Designing a minibinder against a VOC domain-containing protein

The target is a VOC domain-containing protein, shown whole or in part: MTVTHVWPTLTYANARTAIAFLVGVFGFVEKAVYGEGDRVDHAQLDWPEGGGIMLGSRRDDSVLAELPTGVGSVYLVTDRPDELHDRARAAGATIVKGLTDEDYGSRGFTCRDPEGVFWSFGTYAGE

The starting minibinder: SSQPEQFRRLVEAFYRTWRRLQERGEPNEVVVARNDELFNRLFAALAAARSEEEYRRRVEDFIEEVRRQ

All structures and outcomes here are computed predictions rather than measurements, and real binding may differ.

1. What happens if D36Q replaces an acid with a neutral amide in the binder's second helix? Result: Predicted affinity is far lower, so the starting design stays. The binder's Asp36 forms salt bridges with the target's Arg80 and Arg87, while lying near the like-charged Glu83. With glutamine, the binder cannot be placed reliably. The attraction to the arginines probably outweighs any repulsion from the glutamate.

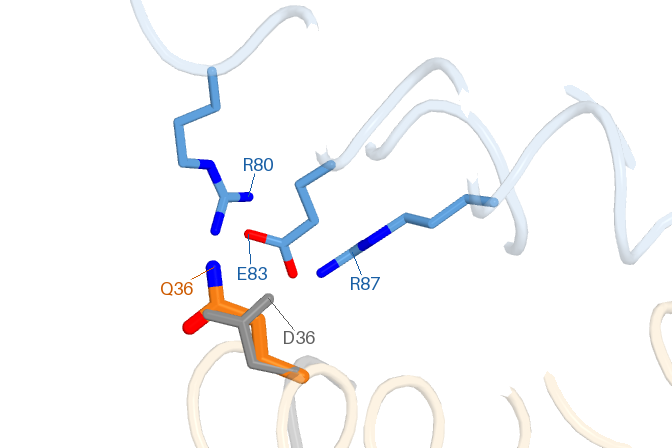
D36Q overlaid on the earlier pose near target Arg80, Glu83 and Arg87, with the old side chain gray, the new one orange and target residues blue. Throughout, dashed lines are the polar contacts of just the one model drawn; the text follows the consensus of the predictions, so the two can differ.

2. How does the first helix take F7L together with F14Q? Result: The pair is predicted to impair binding severely and is dropped. The binder's Phe7 rests against the target's Ala91 and Gly92, and its Phe14 covers target Gly24. Such small residues leave surfaces that a flat ring can lie on. The candidate has no dependable docked position, and either swap could be responsible.

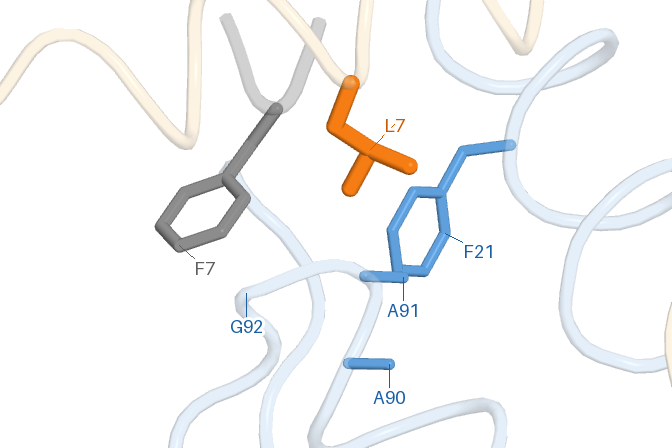
F7L beside target Phe21, Ala90, Ala91 and Gly92.

3. What about W18F in the first helix with F39N in the second? Result: These swaps are predicted to destabilize the complex greatly, and neither is kept. Beforehand, binder Trp18 meets target Val23, Val29 and Glu30, while binder Phe39 meets target Val25 and Arg87. The new arrangement is uncertain. A short, polar asparagine seems a poor partner for valine, though this candidate cannot separate the two swaps.

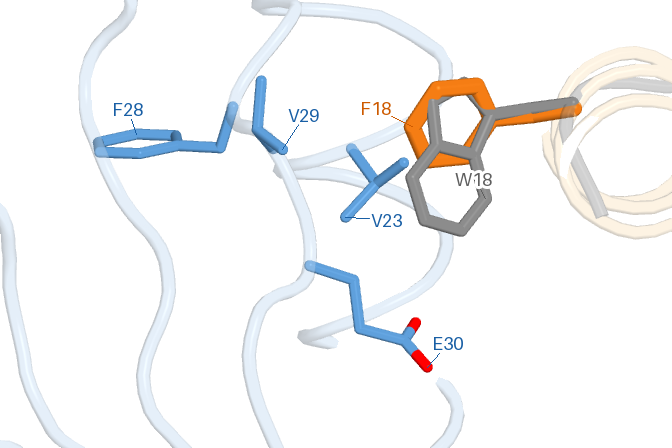
W18F overlaid on the earlier pose near target Val23, Phe28, Val29 and Glu30.

4. What follows from combining F7I with F43R, in the second helix? Result: Predicted affinity decreases sharply, leaving the starting design ahead. Binder Phe43 lies against target Asp86 and Arg87, so an arginine there might attract one but repel the other. Isoleucine also removes the binder's ring from target Ala91 and Gly92. With no trustworthy model of the new complex, the cause remains open.

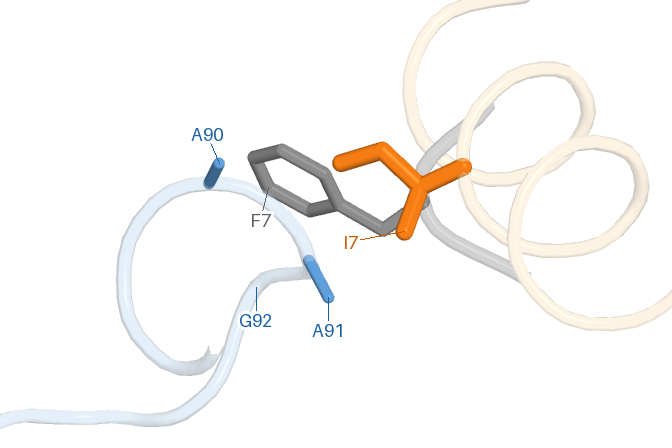
F7I beside target Ala90, Ala91 and Gly92.

5. Does the first helix gain or lose from R8E and Y15L? Result: Predicted affinity is much lower, and both are discarded. Binder Arg8 has no consistent partner on the target. Binder Tyr15, however, sits on the target's helical Ile19, Ala20 and Val23 and hydrogen bonds to its Glu30. Leucine cannot make that bond, which makes Y15L the likelier cause, but the candidate's placement is too uncertain to tell.

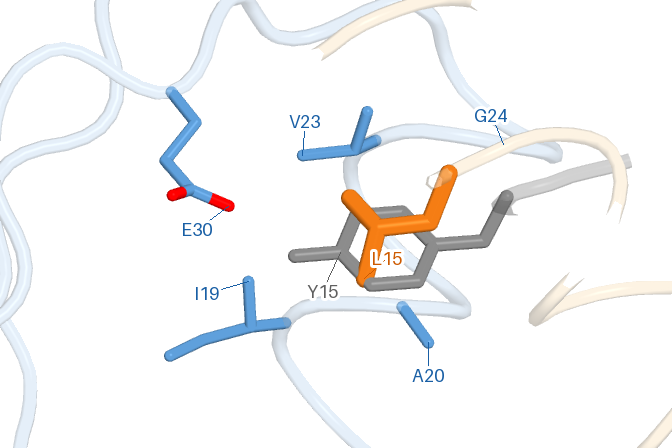
Y15L among target Ile19, Ala20, Val23, Gly24 and Glu30.

6. Where do Y15F and D36E, keeping a ring and a negative charge, leave the design? Result: They are predicted to impair binding heavily, so the starting design remains. Phenylalanine lacks the hydroxyl that binder Tyr15 offers target Glu30, and glutamate lengthens the side chain facing target Arg80 and Arg87. No clear binding mode emerges. At least one of these positions seems to need more than similar chemistry.

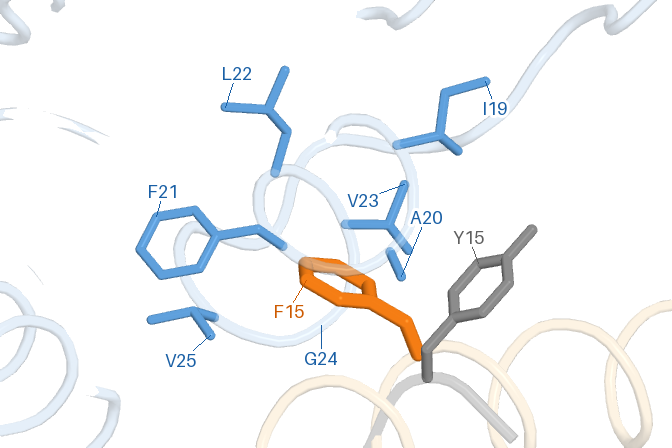
Y15F overlaid on the earlier pose along target Ile19 through Val25.

7. What if V11A and W18T shrink two side chains in the first helix? Result: Predicted affinity is far higher, making this the best design so far. Binder Val11 touched target Ala20, Phe21 and Val25, whereas Ala11 keeps only Phe21. Thr18 likewise keeps only target Val23, and binder Gln22 loses its hydrogen bond to the backbone of target Glu30. In exchange, the binder's Arg8 reaches target Thr17 and its Arg19 reaches target Glu30. Less bulk may let the helix settle better along its length, although neither swap can be credited alone.

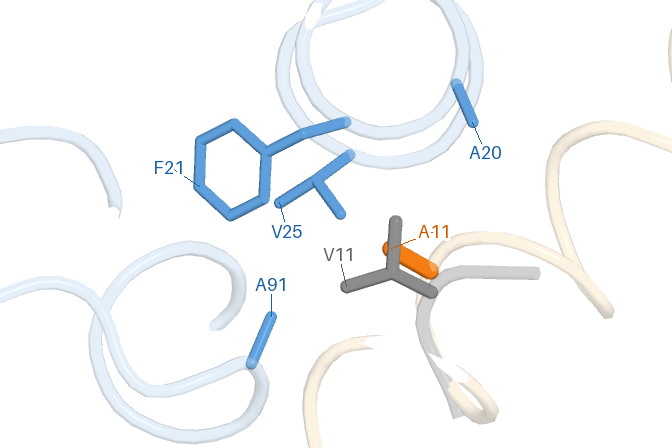
V11A among target Ala20, Phe21, Val25 and Ala91.

8. With those two swaps carried forward, what does T18V do? Result: It is predicted to improve binding and joins the best design so far. Valine has a methyl where threonine has a hydroxyl, which might suit the nonpolar target Val23. Yet Val18 only grazes that residue, where Thr18 lay against it, so local contact does not explain the gain. A new hydrogen bond from binder Asn35 to the backbone of target Gly24 may contribute.

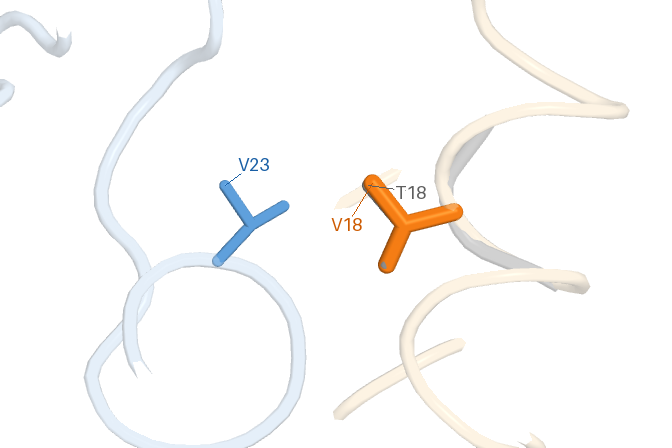
T18V next to target Val23.

9. How does D36P fare alongside Y55F, in the third helix? Result: The pair is predicted to destabilize the complex severely and is set aside. Binder Tyr55 only brushes target Ala90, whereas binder Asp36 pairs with target Arg80 and Arg87. Proline removes that charge and tends to disrupt helices, so it is the stronger suspect, though the candidate gives no reliable complex to inspect.

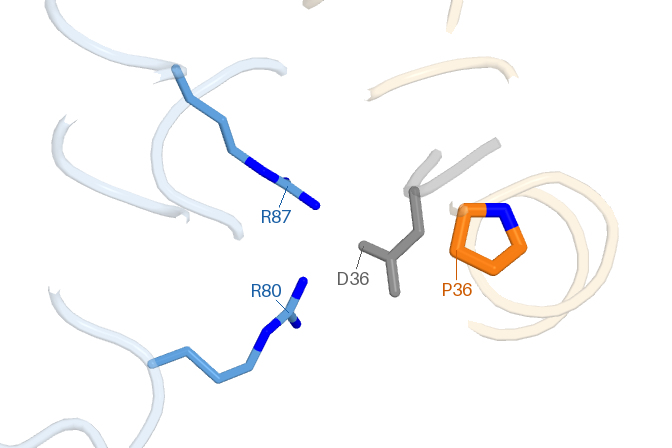
D36P overlaid on the earlier pose near target Arg80 and Arg87.

10. What comes of F7I with R8D, early in the first helix? Result: Predicted affinity decreases, and the best design so far stands. Ile7 retains target Ala91 and Gly92 and adds Phe21 and Pro114, while Asp8 touches target Thr17 as arginine did. The binder's Leu10 and Leu42 also reach target Ala91 and Ala90, respectively. These contacts do not account for the decline: touching more of the target need not mean a better predicted fit.

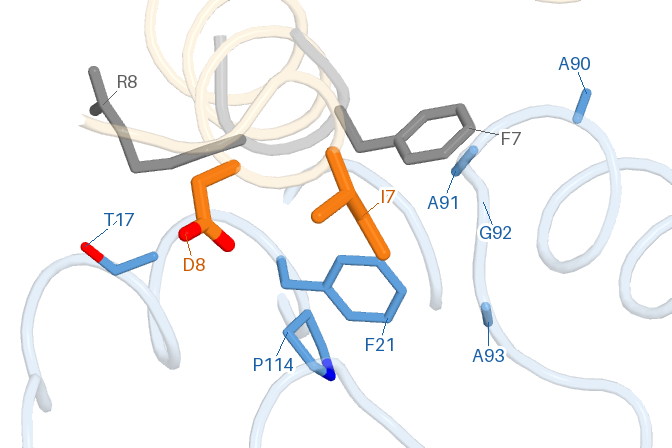
F7I and R8D with target residues including Thr17, Phe21, Ala91, Gly92 and Pro114.

11. What does a large ring, introduced by N35W, do in the second helix? Result: Predicted affinity is far lower, so asparagine stays. Binder Asn35 hydrogen bonds to the backbone of target Gly24, and with tryptophan the binder finds no convincing position. The bulky ring plausibly both forfeits that bond and crowds a spot where the proteins come close.

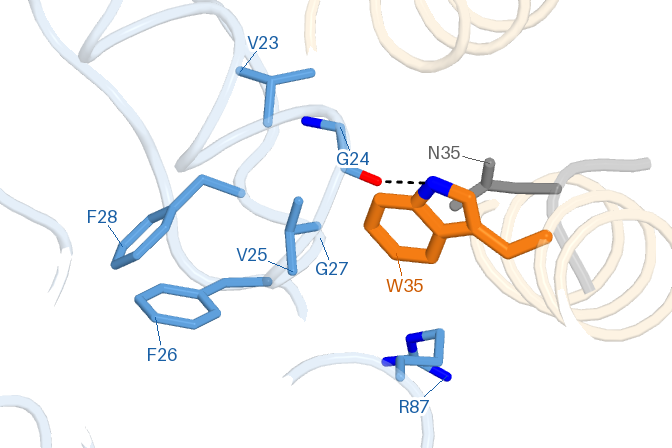
N35W near target Val23 through Phe28 and Arg87.

12. And what of F7A on its own? Result: This swap is predicted to impair binding and is not kept. Where the binder's Phe7 covers target Ala91 and Gly92, alanine makes only glancing contact. Its methyl probably falls short of this helix end and adjoining loop. Reach may not be everything, since the candidates with leucine or isoleucine here also lost ground, though each carried another swap.

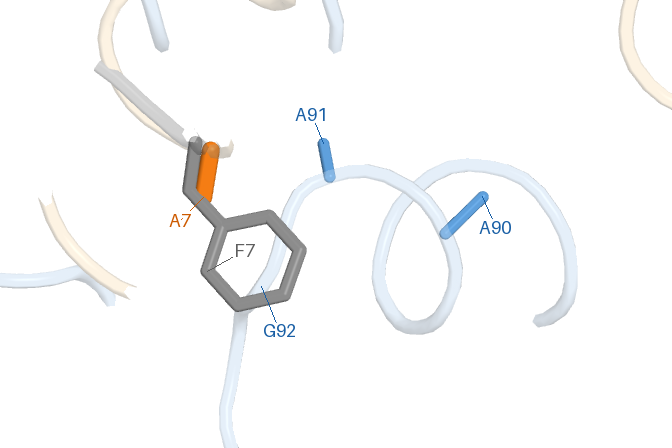
F7A beside target Ala90, Ala91 and Gly92.

13. How do Y15L and F39R act together? Result: Predicted affinity decreases steeply, and the best design so far is unchanged. Binder Tyr15 spans target Ile19, Ala20, Val23 and Glu30, hydrogen bonding to the last, while binder Phe39 leans on target Val25 and Arg87. The new contacts cannot be determined. Losing the tyrosine, putting a positive charge beside Arg87, or both could explain the outcome.

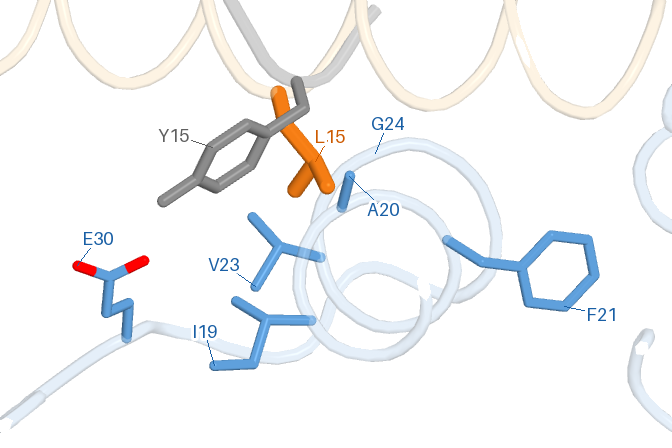
Y15L overlaid on the earlier pose near target residues including Ile19, Ala20, Val23 and Glu30.

14. What does F39N do without a partner swap? Result: It is predicted to destabilize the complex greatly and is rejected. The binder gives up the ring that lay against target Val25 and Arg87, and no longer docks in a well-defined way. Because the swap stands alone, it suggests that position 39 needs a large nonpolar surface to cover the valine and the arginine's hydrocarbon stem.

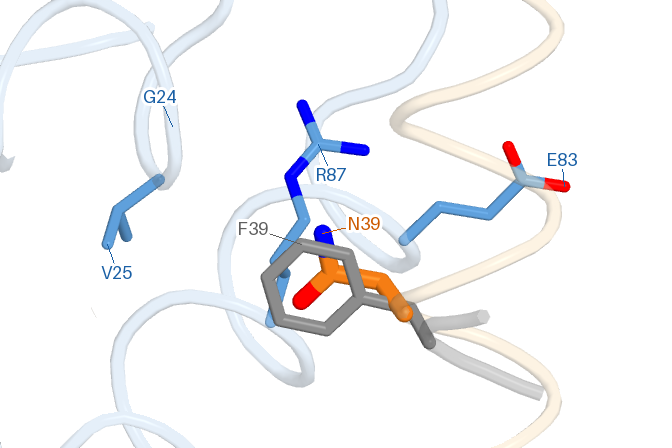
F39N among target Gly24, Val25, Glu83 and Arg87.

15. What happens when Y15L is paired with R19N, one helical turn along? Result: Predicted affinity is much lower, and neither swap is retained. The binder's Tyr15 and Arg19 both engage Glu30 on a target strand, through a hydrogen bond and a salt bridge respectively. Leucine has no hydroxyl and asparagine no charge, so both links are presumably lost, although the candidate's position on the target is unresolved.

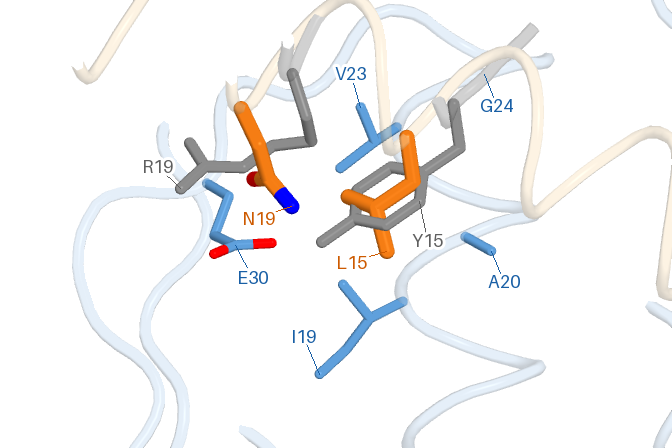
Y15L and R19N near target Ile19, Ala20, Val23, Gly24 and Glu30.

16. How does the second helix respond to F39W with F43M? Result: The pair is predicted to stabilize the complex, and both swaps are kept. Trp39 preserves the contacts with target Val25 and Arg87 and adds a hydrogen bond to the backbone of target Gly24, something phenylalanine's ring cannot donate. Met43 still touches target Asp86 but leaves Arg87. Elsewhere, binder Phe7 gains target Ala90, binder Val18 settles against target Val23, and binder Gln22 regains its bond to the backbone of target Glu30. Binder Asp36 is also no longer close to target Glu83. The tryptophan's hydrogen bond is a plausible contributor, but the two swaps are not tested separately.

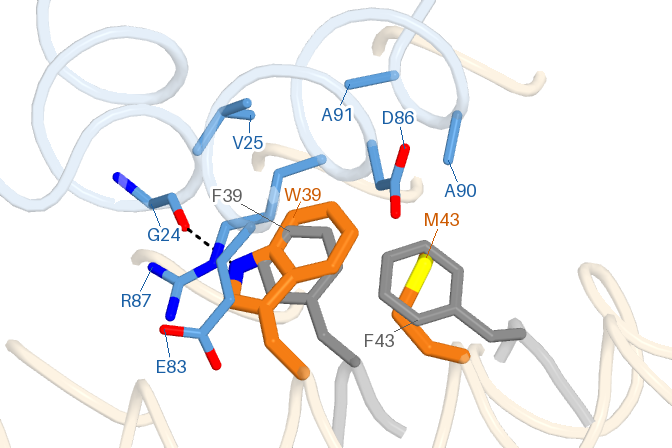
F39W and F43M with target residues including Gly24, Val25, Glu83, Asp86 and Arg87.

The best design overall carries V11A, W18V, F39W and F43M relative to the start. Its predicted affinity is far higher than the starting design's, and its interface is modelled with confidence.

Its sequence: SSQPEQFRRLAEAFYRTVRRLQERGEPNEVVVARNDELWNRLMAALAAARSEEEYRRRVEDFIEEVRRQ

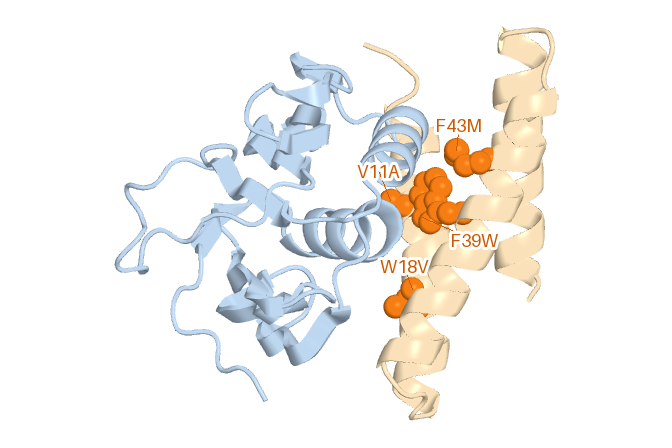
The whole final complex, with the target pale blue, the binder pale orange and the side chains that differ from the start as orange spheres.

What, then, does this target want from a binder? In the second helix, the predictions favor a large aromatic residue at position 39 against target Val25 and Arg87, an aspartate at 36 for target Arg80 and Arg87, and a compact hydrogen bond donor at 35 facing the backbone of target Gly24. Single swaps support each of these. The best combination seen has tryptophan at 39 and methionine at 43, beside target Asp86.

In the first helix, the predictions favor phenylalanine at 7 over target Ala91 and Gly92, and modest nonpolar side chains at 11 and 18, facing target Phe21 and Val23. They also favor keeping Phe14 on target Gly24, Tyr15 across the target's nonpolar helical patch with its hydroxyl toward Glu30, and Arg19 paired with that same glutamate. The evidence for positions 11, 14, 15 and 19 comes only from paired swaps.

The predictions argue against removing the charge at binder position 36, adding a bulky ring at 35, putting a small polar residue at 39, trimming 7 to alanine, or combining valine at 11 with tryptophan at 18.